Substitutions in an antibody Fv designed against an Acinetobacter ABM domain-containing protein

The target was an ABM domain-containing protein from Acinetobacter, possibly a single domain of it: MVKLSGQLICESEQELNIVIKCLPEHIKLTRQEQGCVSFEVKQSQNPLIWDVHEVFENRQSFENHQRRISGSVWGIKTQHIQRLYEITLD

The starting Fv, with every chain numbered sequentially as shown, was: VH: QVQLVQSGAEVKKPGASVKVSCKASGYKSNYGELNWMRQAPGQGLEWMGWIMIFFGIPTYADKFQGRVTFTLDTSISTAYMELSRLRSDDTAVYYCARPYGSPDDDNFKVIWGQGTLVTVSS VL: DVVMTQSPLSLPVTLGQPASISCRSSQSYVYSDGNNLLHWYLQKPGQSPQLLIYEVSNRASGVPDRFSGSGSGTDFTLKISRVEAEDVGVYYCMQIVGDKATFGQGTKLEIK

The structures were computed rather than measured, so every effect on binding should be read as a prediction.

The first candidate had methionine in place of heavy Phe55 and threonine in place of heavy Ser102, and it ranked far worse than the starting design. Phe55 had nestled among target Leu4, Phe62, Gln66, Tyr85 and Ile87, while Ser102 had rested on target His80. No reliable binding geometry emerged afterward. Removing a ring from a largely hydrophobic patch was a plausible cause, although the threonine could also have been responsible.

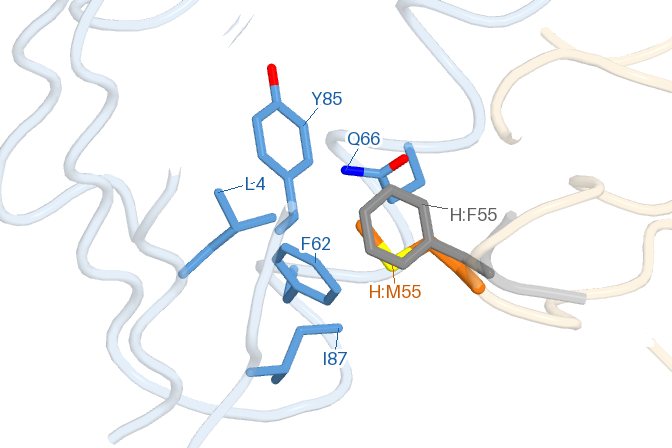
Methionine in place of heavy Phe55, with the old side chain gray, the new one orange, and target Leu4, Phe62, Gln66, Tyr85 and Ile87 blue. These views use one predicted model apiece and draw its polar contacts as dashes; only those that persist from model to model count as bonds in the text.

Threonine in place of heavy Gly101, together with valine in place of light Asp33, was predicted to weaken binding. Both original residues had only grazed the target. The threonine now met target Ile76, and the valine met target Leu29 and Arg68, but the Fv shifted. Heavy Ser29 and Asn30 lost hydrogen bonds to the target backbone at Gln79 and Arg83, which may have outweighed the new packing. The starting design remained the running best.

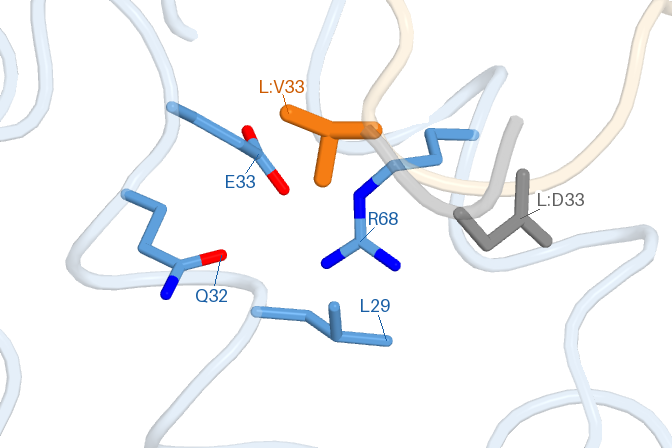
Valine in place of light Asp33 near target Leu29, Gln32, Glu33 and Arg68, with the old binder superimposed on the new pose.

With arginine in place of heavy Lys28 and threonine in place of heavy Pro58, the modelled interface improved. The lysine had scarcely reached target Glu11, whereas the arginine lay against it and formed salt bridges to both target Glu11 and Glu15, as a broad guanidinium group can. Heavy position 58 kept its backbone hydrogen bond to target Arg67, and neighboring Thr59 gained a bond to the same residue. Either substitution could have helped, and both entered the running best.

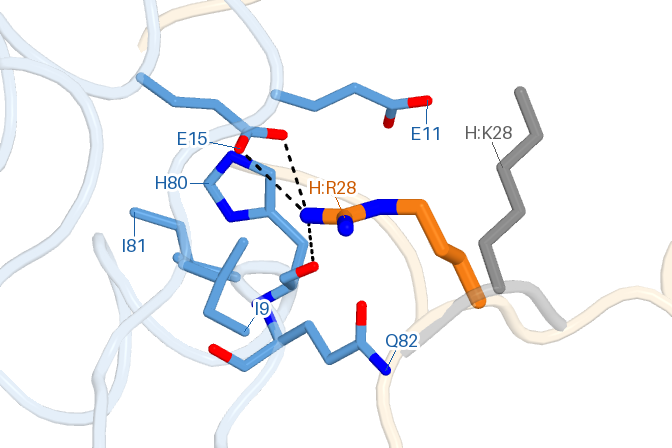
Arginine in place of heavy Lys28, with target Glu11, Glu15, His80 and Gln82.

Leucine in place of heavy Ser29 and arginine in place of heavy Tyr31 were strongly disfavored by the calculation. The serine had hydrogen-bonded to the backbone of target Gln79 and Ile81, which a leucine side chain cannot do. The tyrosine had lain against target Gln79 and Arg83, but the arginine turned to target Glu11, His80 and Gln82. The Fv docked differently, and the pair was discarded despite a salt bridge to Glu11.

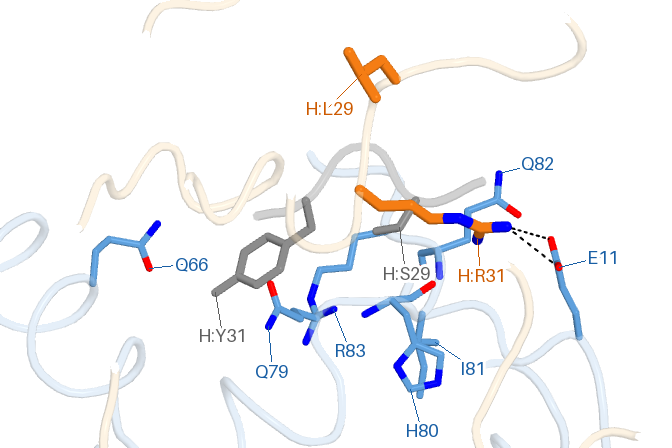
Arginine in place of heavy Tyr31 and leucine in place of heavy Ser29, with target Glu11 and Gln79 through Arg83.

Arginine in place of light Ile96 was predicted to strengthen binding. The isoleucine had made no lasting contact, while the arginine touched target Ser70 and hydrogen-bonded to it. A longer, polar side chain apparently bridged a gap that isoleucine could not. Because it came alone, this substitution could be credited with the gain, and it was carried forward.

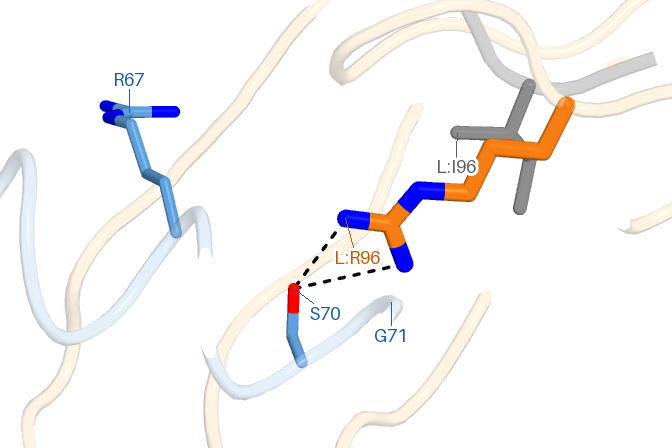
Arginine in place of light Ile96, with target Arg67, Ser70 and Gly71.

A candidate with tyrosine in place of heavy Ser29 and histidine in place of heavy Glu33 ranked worse and was set aside. The tyrosine kept neither the serine's hydrogen bonds nor its contact with target His80, and adjacent heavy Arg28 lost its salt bridge to target Glu15. The histidine, like the glutamate, only brushed target Ser70. The contacts therefore pointed to position 29, where a small polar residue seemed to fit best.

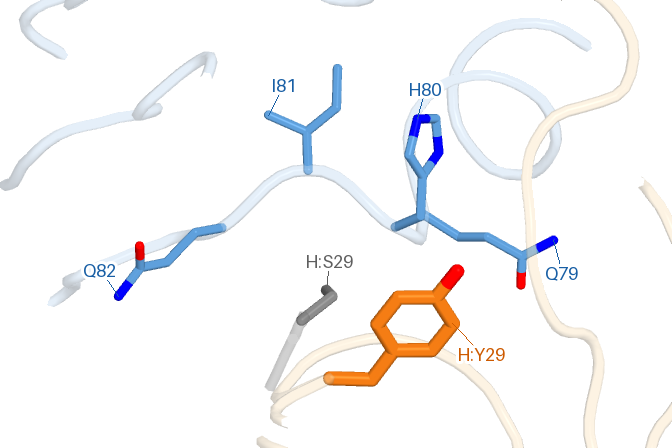
Tyrosine in place of heavy Ser29, with target Gln79, His80, Ile81 and Gln82.

Serine in place of heavy Arg28 and glutamine in place of light Arg96 gave a candidate expected to be a weaker binder. The short, neutral serine lost the salt bridges to target Glu11 and Glu15, and the glutamine lost the hydrogen bond to target Ser70. The cost could not be divided between them, and both arginines stayed in the running best.

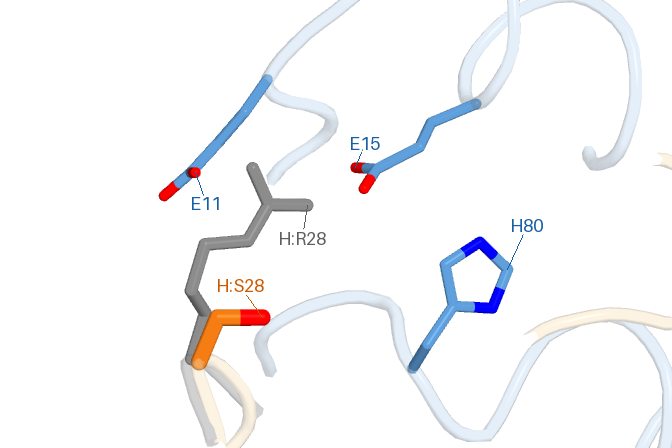
Serine in place of heavy Arg28, with target Glu11, Glu15 and His80.

Asparagine in place of heavy Glu33, combined with histidine in place of light Tyr31, was favored by the calculation. The light-chain tyrosine had by then contacted only target Gly71. The smaller histidine fitted against target Arg68, Gly71 and Ser72 and hydrogen-bonded to the Arg68 backbone, while light Ser32 also reached Arg68. Heavy position 33 remained at the margin of target Ser70, so the histidine was the likelier contributor, though it was not tested alone. Both substitutions were kept.

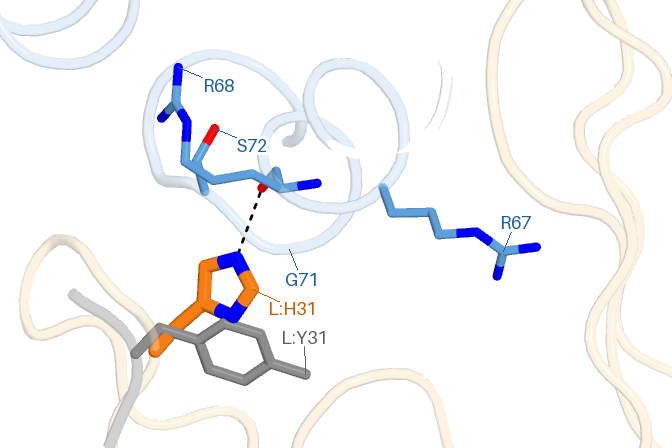
Histidine in place of light Tyr31, with target Arg67, Arg68, Gly71 and Ser72.

Tryptophan in place of heavy Phe55 ranked about the same as the running best. The indole preserved the contacts with target Leu4, Phe62, Gln66 and Ile87, reached Tyr85 and added a hydrogen bond to Gln66, while light His31 lost its packing against target Arg68. The patch seemed to accept a larger aromatic ring without rewarding it, and phenylalanine stayed.

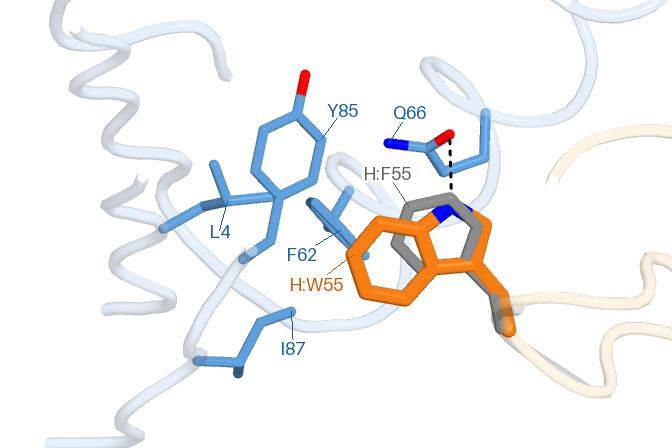
Tryptophan in place of heavy Phe55, with target Leu4, Phe62, Gln66, Tyr85 and Ile87.

Glutamine in place of light Ser32 left predicted binding essentially unchanged. Both side chains leaned on target Arg68, and the longer amide found no additional partner. The serine was retained.

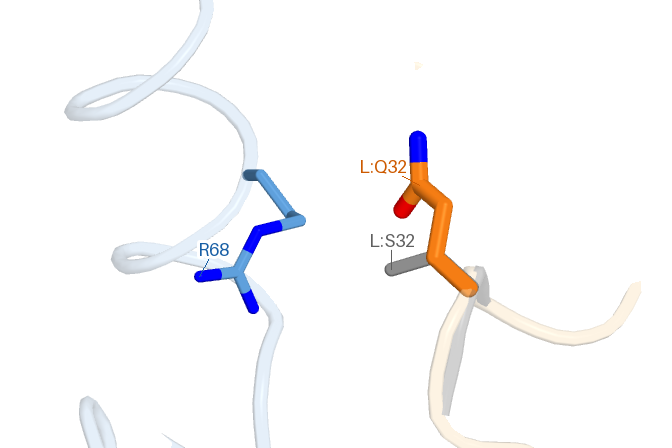
Glutamine in place of light Ser32, beside target Arg68.

With lysine in place of heavy Tyr31 and glycine in place of heavy Ser102, the modelled interface deteriorated sharply. The lysine left target Gln79 and Arg83 for a salt bridge with Glu11, and the glycine lost the serine's hydrogen bond to the backbone of target Lys77. The Fv shifted, and heavy Arg28 lost both its salt bridges. Like arginine earlier, a cation at heavy position 31 may have drawn the loop out of register. Neither substitution was kept.

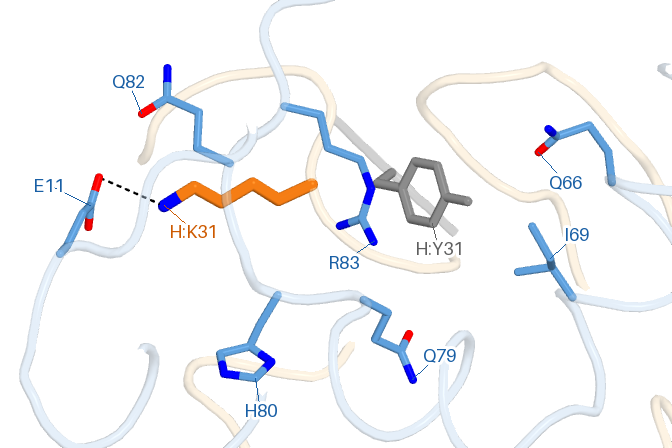
Lysine in place of heavy Tyr31, with target Glu11, Gln79, His80, Gln82 and Arg83.

Glutamate in place of heavy Tyr31 and threonine in place of light Arg96 were predicted to weaken binding. The glutamate held the tyrosine's contacts with target Gln79 and Arg83 and added a salt bridge to the latter. The threonine, however, lost the arginine's hydrogen bonds to target Ser70 and the Arg67 backbone. That loss was the readier explanation, but the glutamate's own effect remained unknown, and both were dropped.

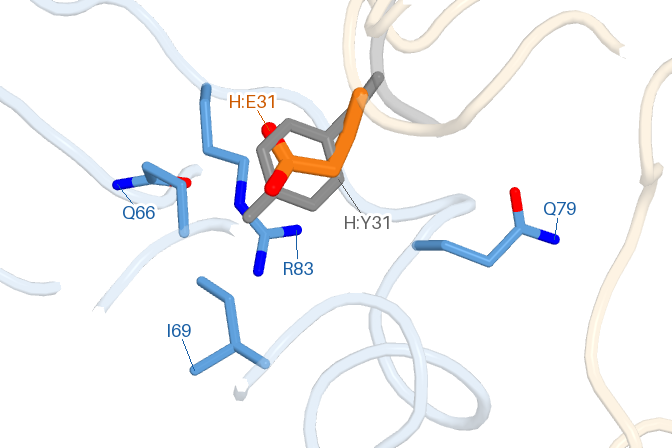
Glutamate in place of heavy Tyr31, with target Gln66, Ile69, Gln79 and Arg83.

Asparagine in place of heavy Asp105 was neither favored nor disfavored by the calculation. The aspartate had skimmed target Gln14, Ile18 and His80, and the amide now hydrogen-bonded to Gln14. In the same loop, heavy Ser102 lost its bond to target Lys77 and heavy Pro103 its contact with target Ile76, perhaps cancelling the gain. The running best stood.

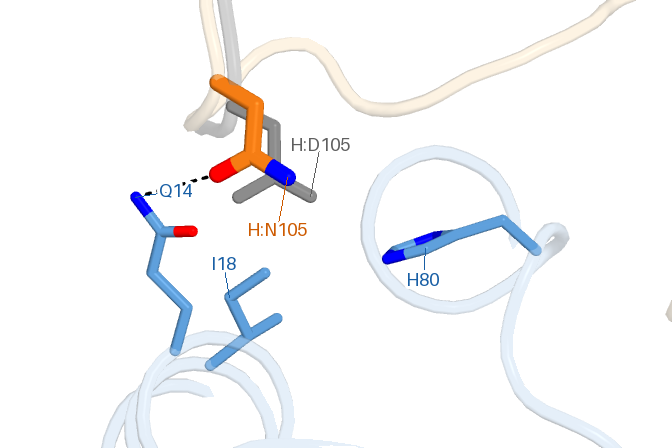
Asparagine in place of heavy Asp105, with target Gln14, Ile18 and His80.

A candidate with glutamate in place of heavy Met52 and tyrosine in place of heavy Asp105 ranked about level with the running best and was not adopted. The glutamate gave up the methionine's packing against target Gln66 and Arg67. The tyrosine, reaching farther than aspartate, covered target Gln14 and Ile18 and hydrogen-bonded to the Glu15 backbone. The effects may have offset each other, or both may have been small.

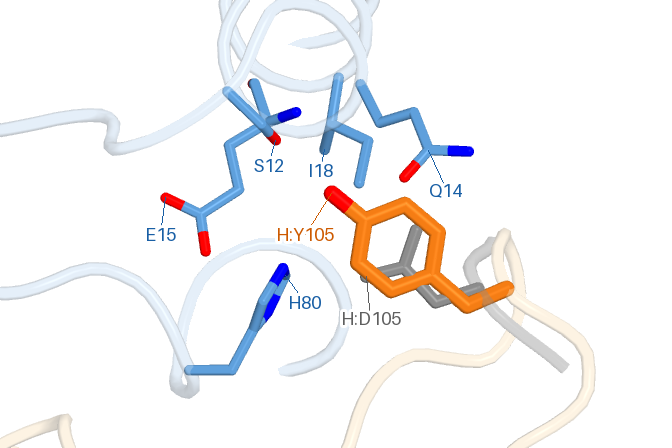
Tyrosine in place of heavy Asp105, with target Ser12, Gln14, Glu15, Ile18 and His80.

Asparagine in place of heavy Met52 made little difference to predicted binding. Packing against target Gln66 and Arg67 dwindled to a faint contact with Gln66, but heavy Asn30, Tyr31 and Asn33 gained hydrogen bonds to target Arg83, Gln66 and Ser70, respectively. The methionine stayed, although its packing appeared dispensable.

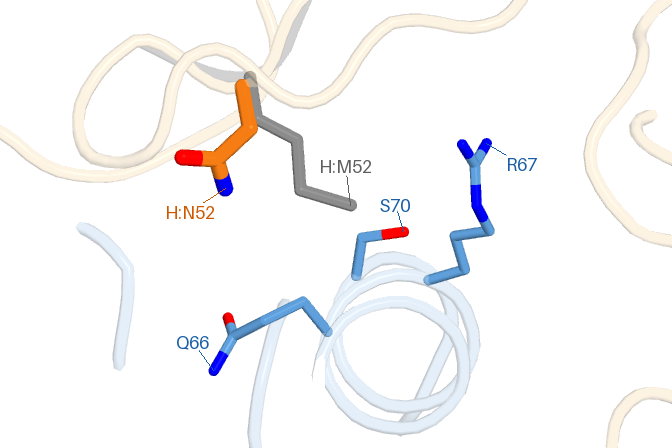
Asparagine in place of heavy Met52, with target Gln66, Arg67 and Ser70.

Isoleucine in place of heavy Thr59 and valine in place of light Asn35 yielded a candidate expected to bind about as well as the running best. The isoleucine traded a hydrogen bond to target Arg67 for packing, and the valine lost the asparagine's bond to the backbone of target Gly71. New hydrogen bonds from heavy Asn33 to target Ser70 and from light Ser32 to target Arg68 may have compensated. Neither substitution was carried forward.

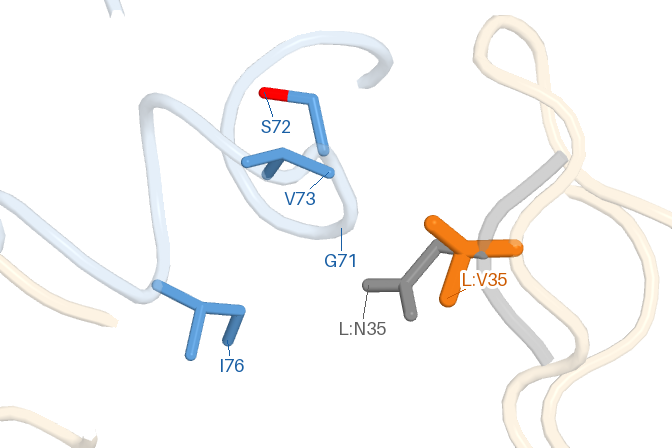
Valine in place of light Asn35, with target Gly71, Ser72, Val73 and Ile76.

With proline in place of heavy Asp105 and glycine in place of light Asp33, the modelled interface held roughly steady. The proline settled against target Gln14, which the aspartate had hardly reached. The glycine gave up contact with target Ser72 and a hydrogen bond to the Val73 backbone. Neither aspartate seemed essential, but the running best was unchanged.

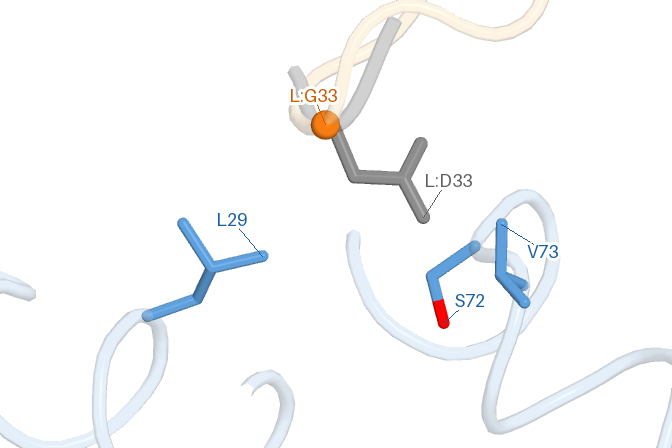
Glycine in place of light Asp33, with target Leu29, Ser72 and Val73.

Alanine in place of heavy Pro103 and lysine in place of light Leu37 ranked far worse and were rejected. The proline ring had rested on target Ile76 and Lys77, whereas alanine only grazed Lys77, and adjacent heavy Ser102 lost its hydrogen bond. The lysine kept the leucine's contact with target Gly71 and bonded to its backbone, while light Asn35 lost its own bond there. A loosened heavy-chain loop or a partly buried charge could each have explained the result.

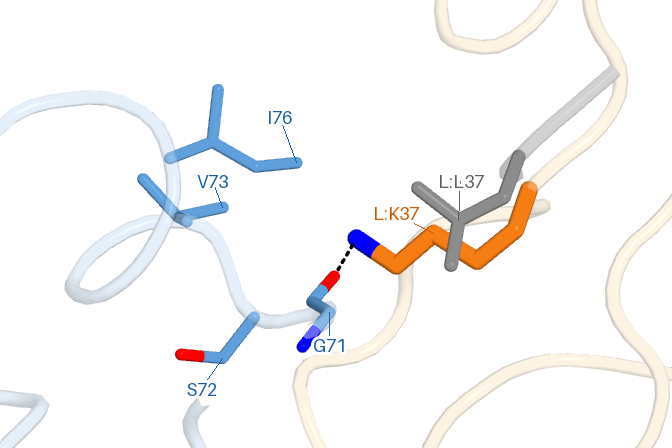
Lysine in place of light Leu37, with target Gly71, Ser72, Val73 and Ile76.

The best design overall carried heavy Arg28, Asn33 and Thr58 with light His31 and Arg96. It ranked far better than the starting design, and its interface was predicted with confidence.

Its sequence was: VH: QVQLVQSGAEVKKPGASVKVSCKASGYRSNYGNLNWMRQAPGQGLEWMGWIMIFFGITTYADKFQGRVTFTLDTSISTAYMELSRLRSDDTAVYYCARPYGSPDDDNFKVIWGQGTLVTVSS VL: DVVMTQSPLSLPVTLGQPASISCRSSQSYVHSDGNNLLHWYLQKPGQSPQLLIYEVSNRASGVPDRFSGSGSGTDFTLKISRVEAEDVGVYYCMQRVGDKATFGQGTKLEIK

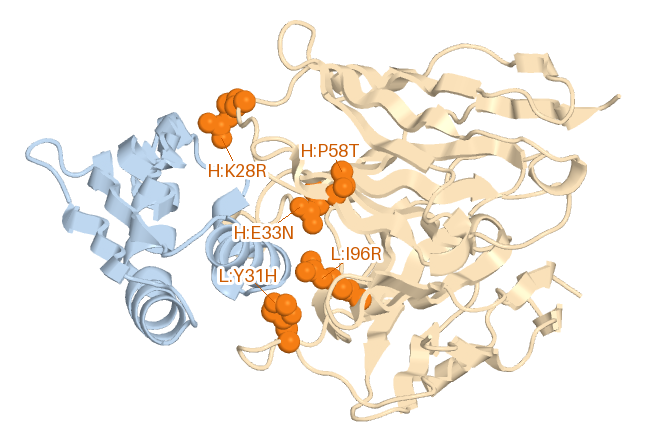
The whole final complex, with the target pale blue, the binder pale orange and the side chains that differ from the start as orange spheres.

Taken together, the predictions favored long, basic side chains at two sites: heavy Arg28 against target Glu11 and Glu15, and light Arg96 against target Ser70 and the Arg67 backbone. They also favored the candidate with a compact polar ring at light position 31, beside target Arg68, Gly71 and Ser72. Of these gains, only that of light Arg96 was isolated. The best-ranked designs preserved an aromatic residue at heavy position 55 in the patch around target Phe62, a small hydrogen-bonding serine at heavy position 29, and heavy Tyr31 against target Gln79 and Arg83. They likewise kept heavy Ser102 and Pro103 along target Ile76, Lys77 and His80.

On the evidence of paired substitutions, the predictions disfavored bulk at heavy position 29, a positive charge at heavy position 31 or light position 37, loss of the ring at heavy position 55, and changes to heavy Gly101 through Pro103. Heavy positions 52 and 105 and light position 32 tolerated substitution without benefit. Added contacts alone did not ensure a better rank, and the calculation favored them only where the Fv kept its existing pose on the target.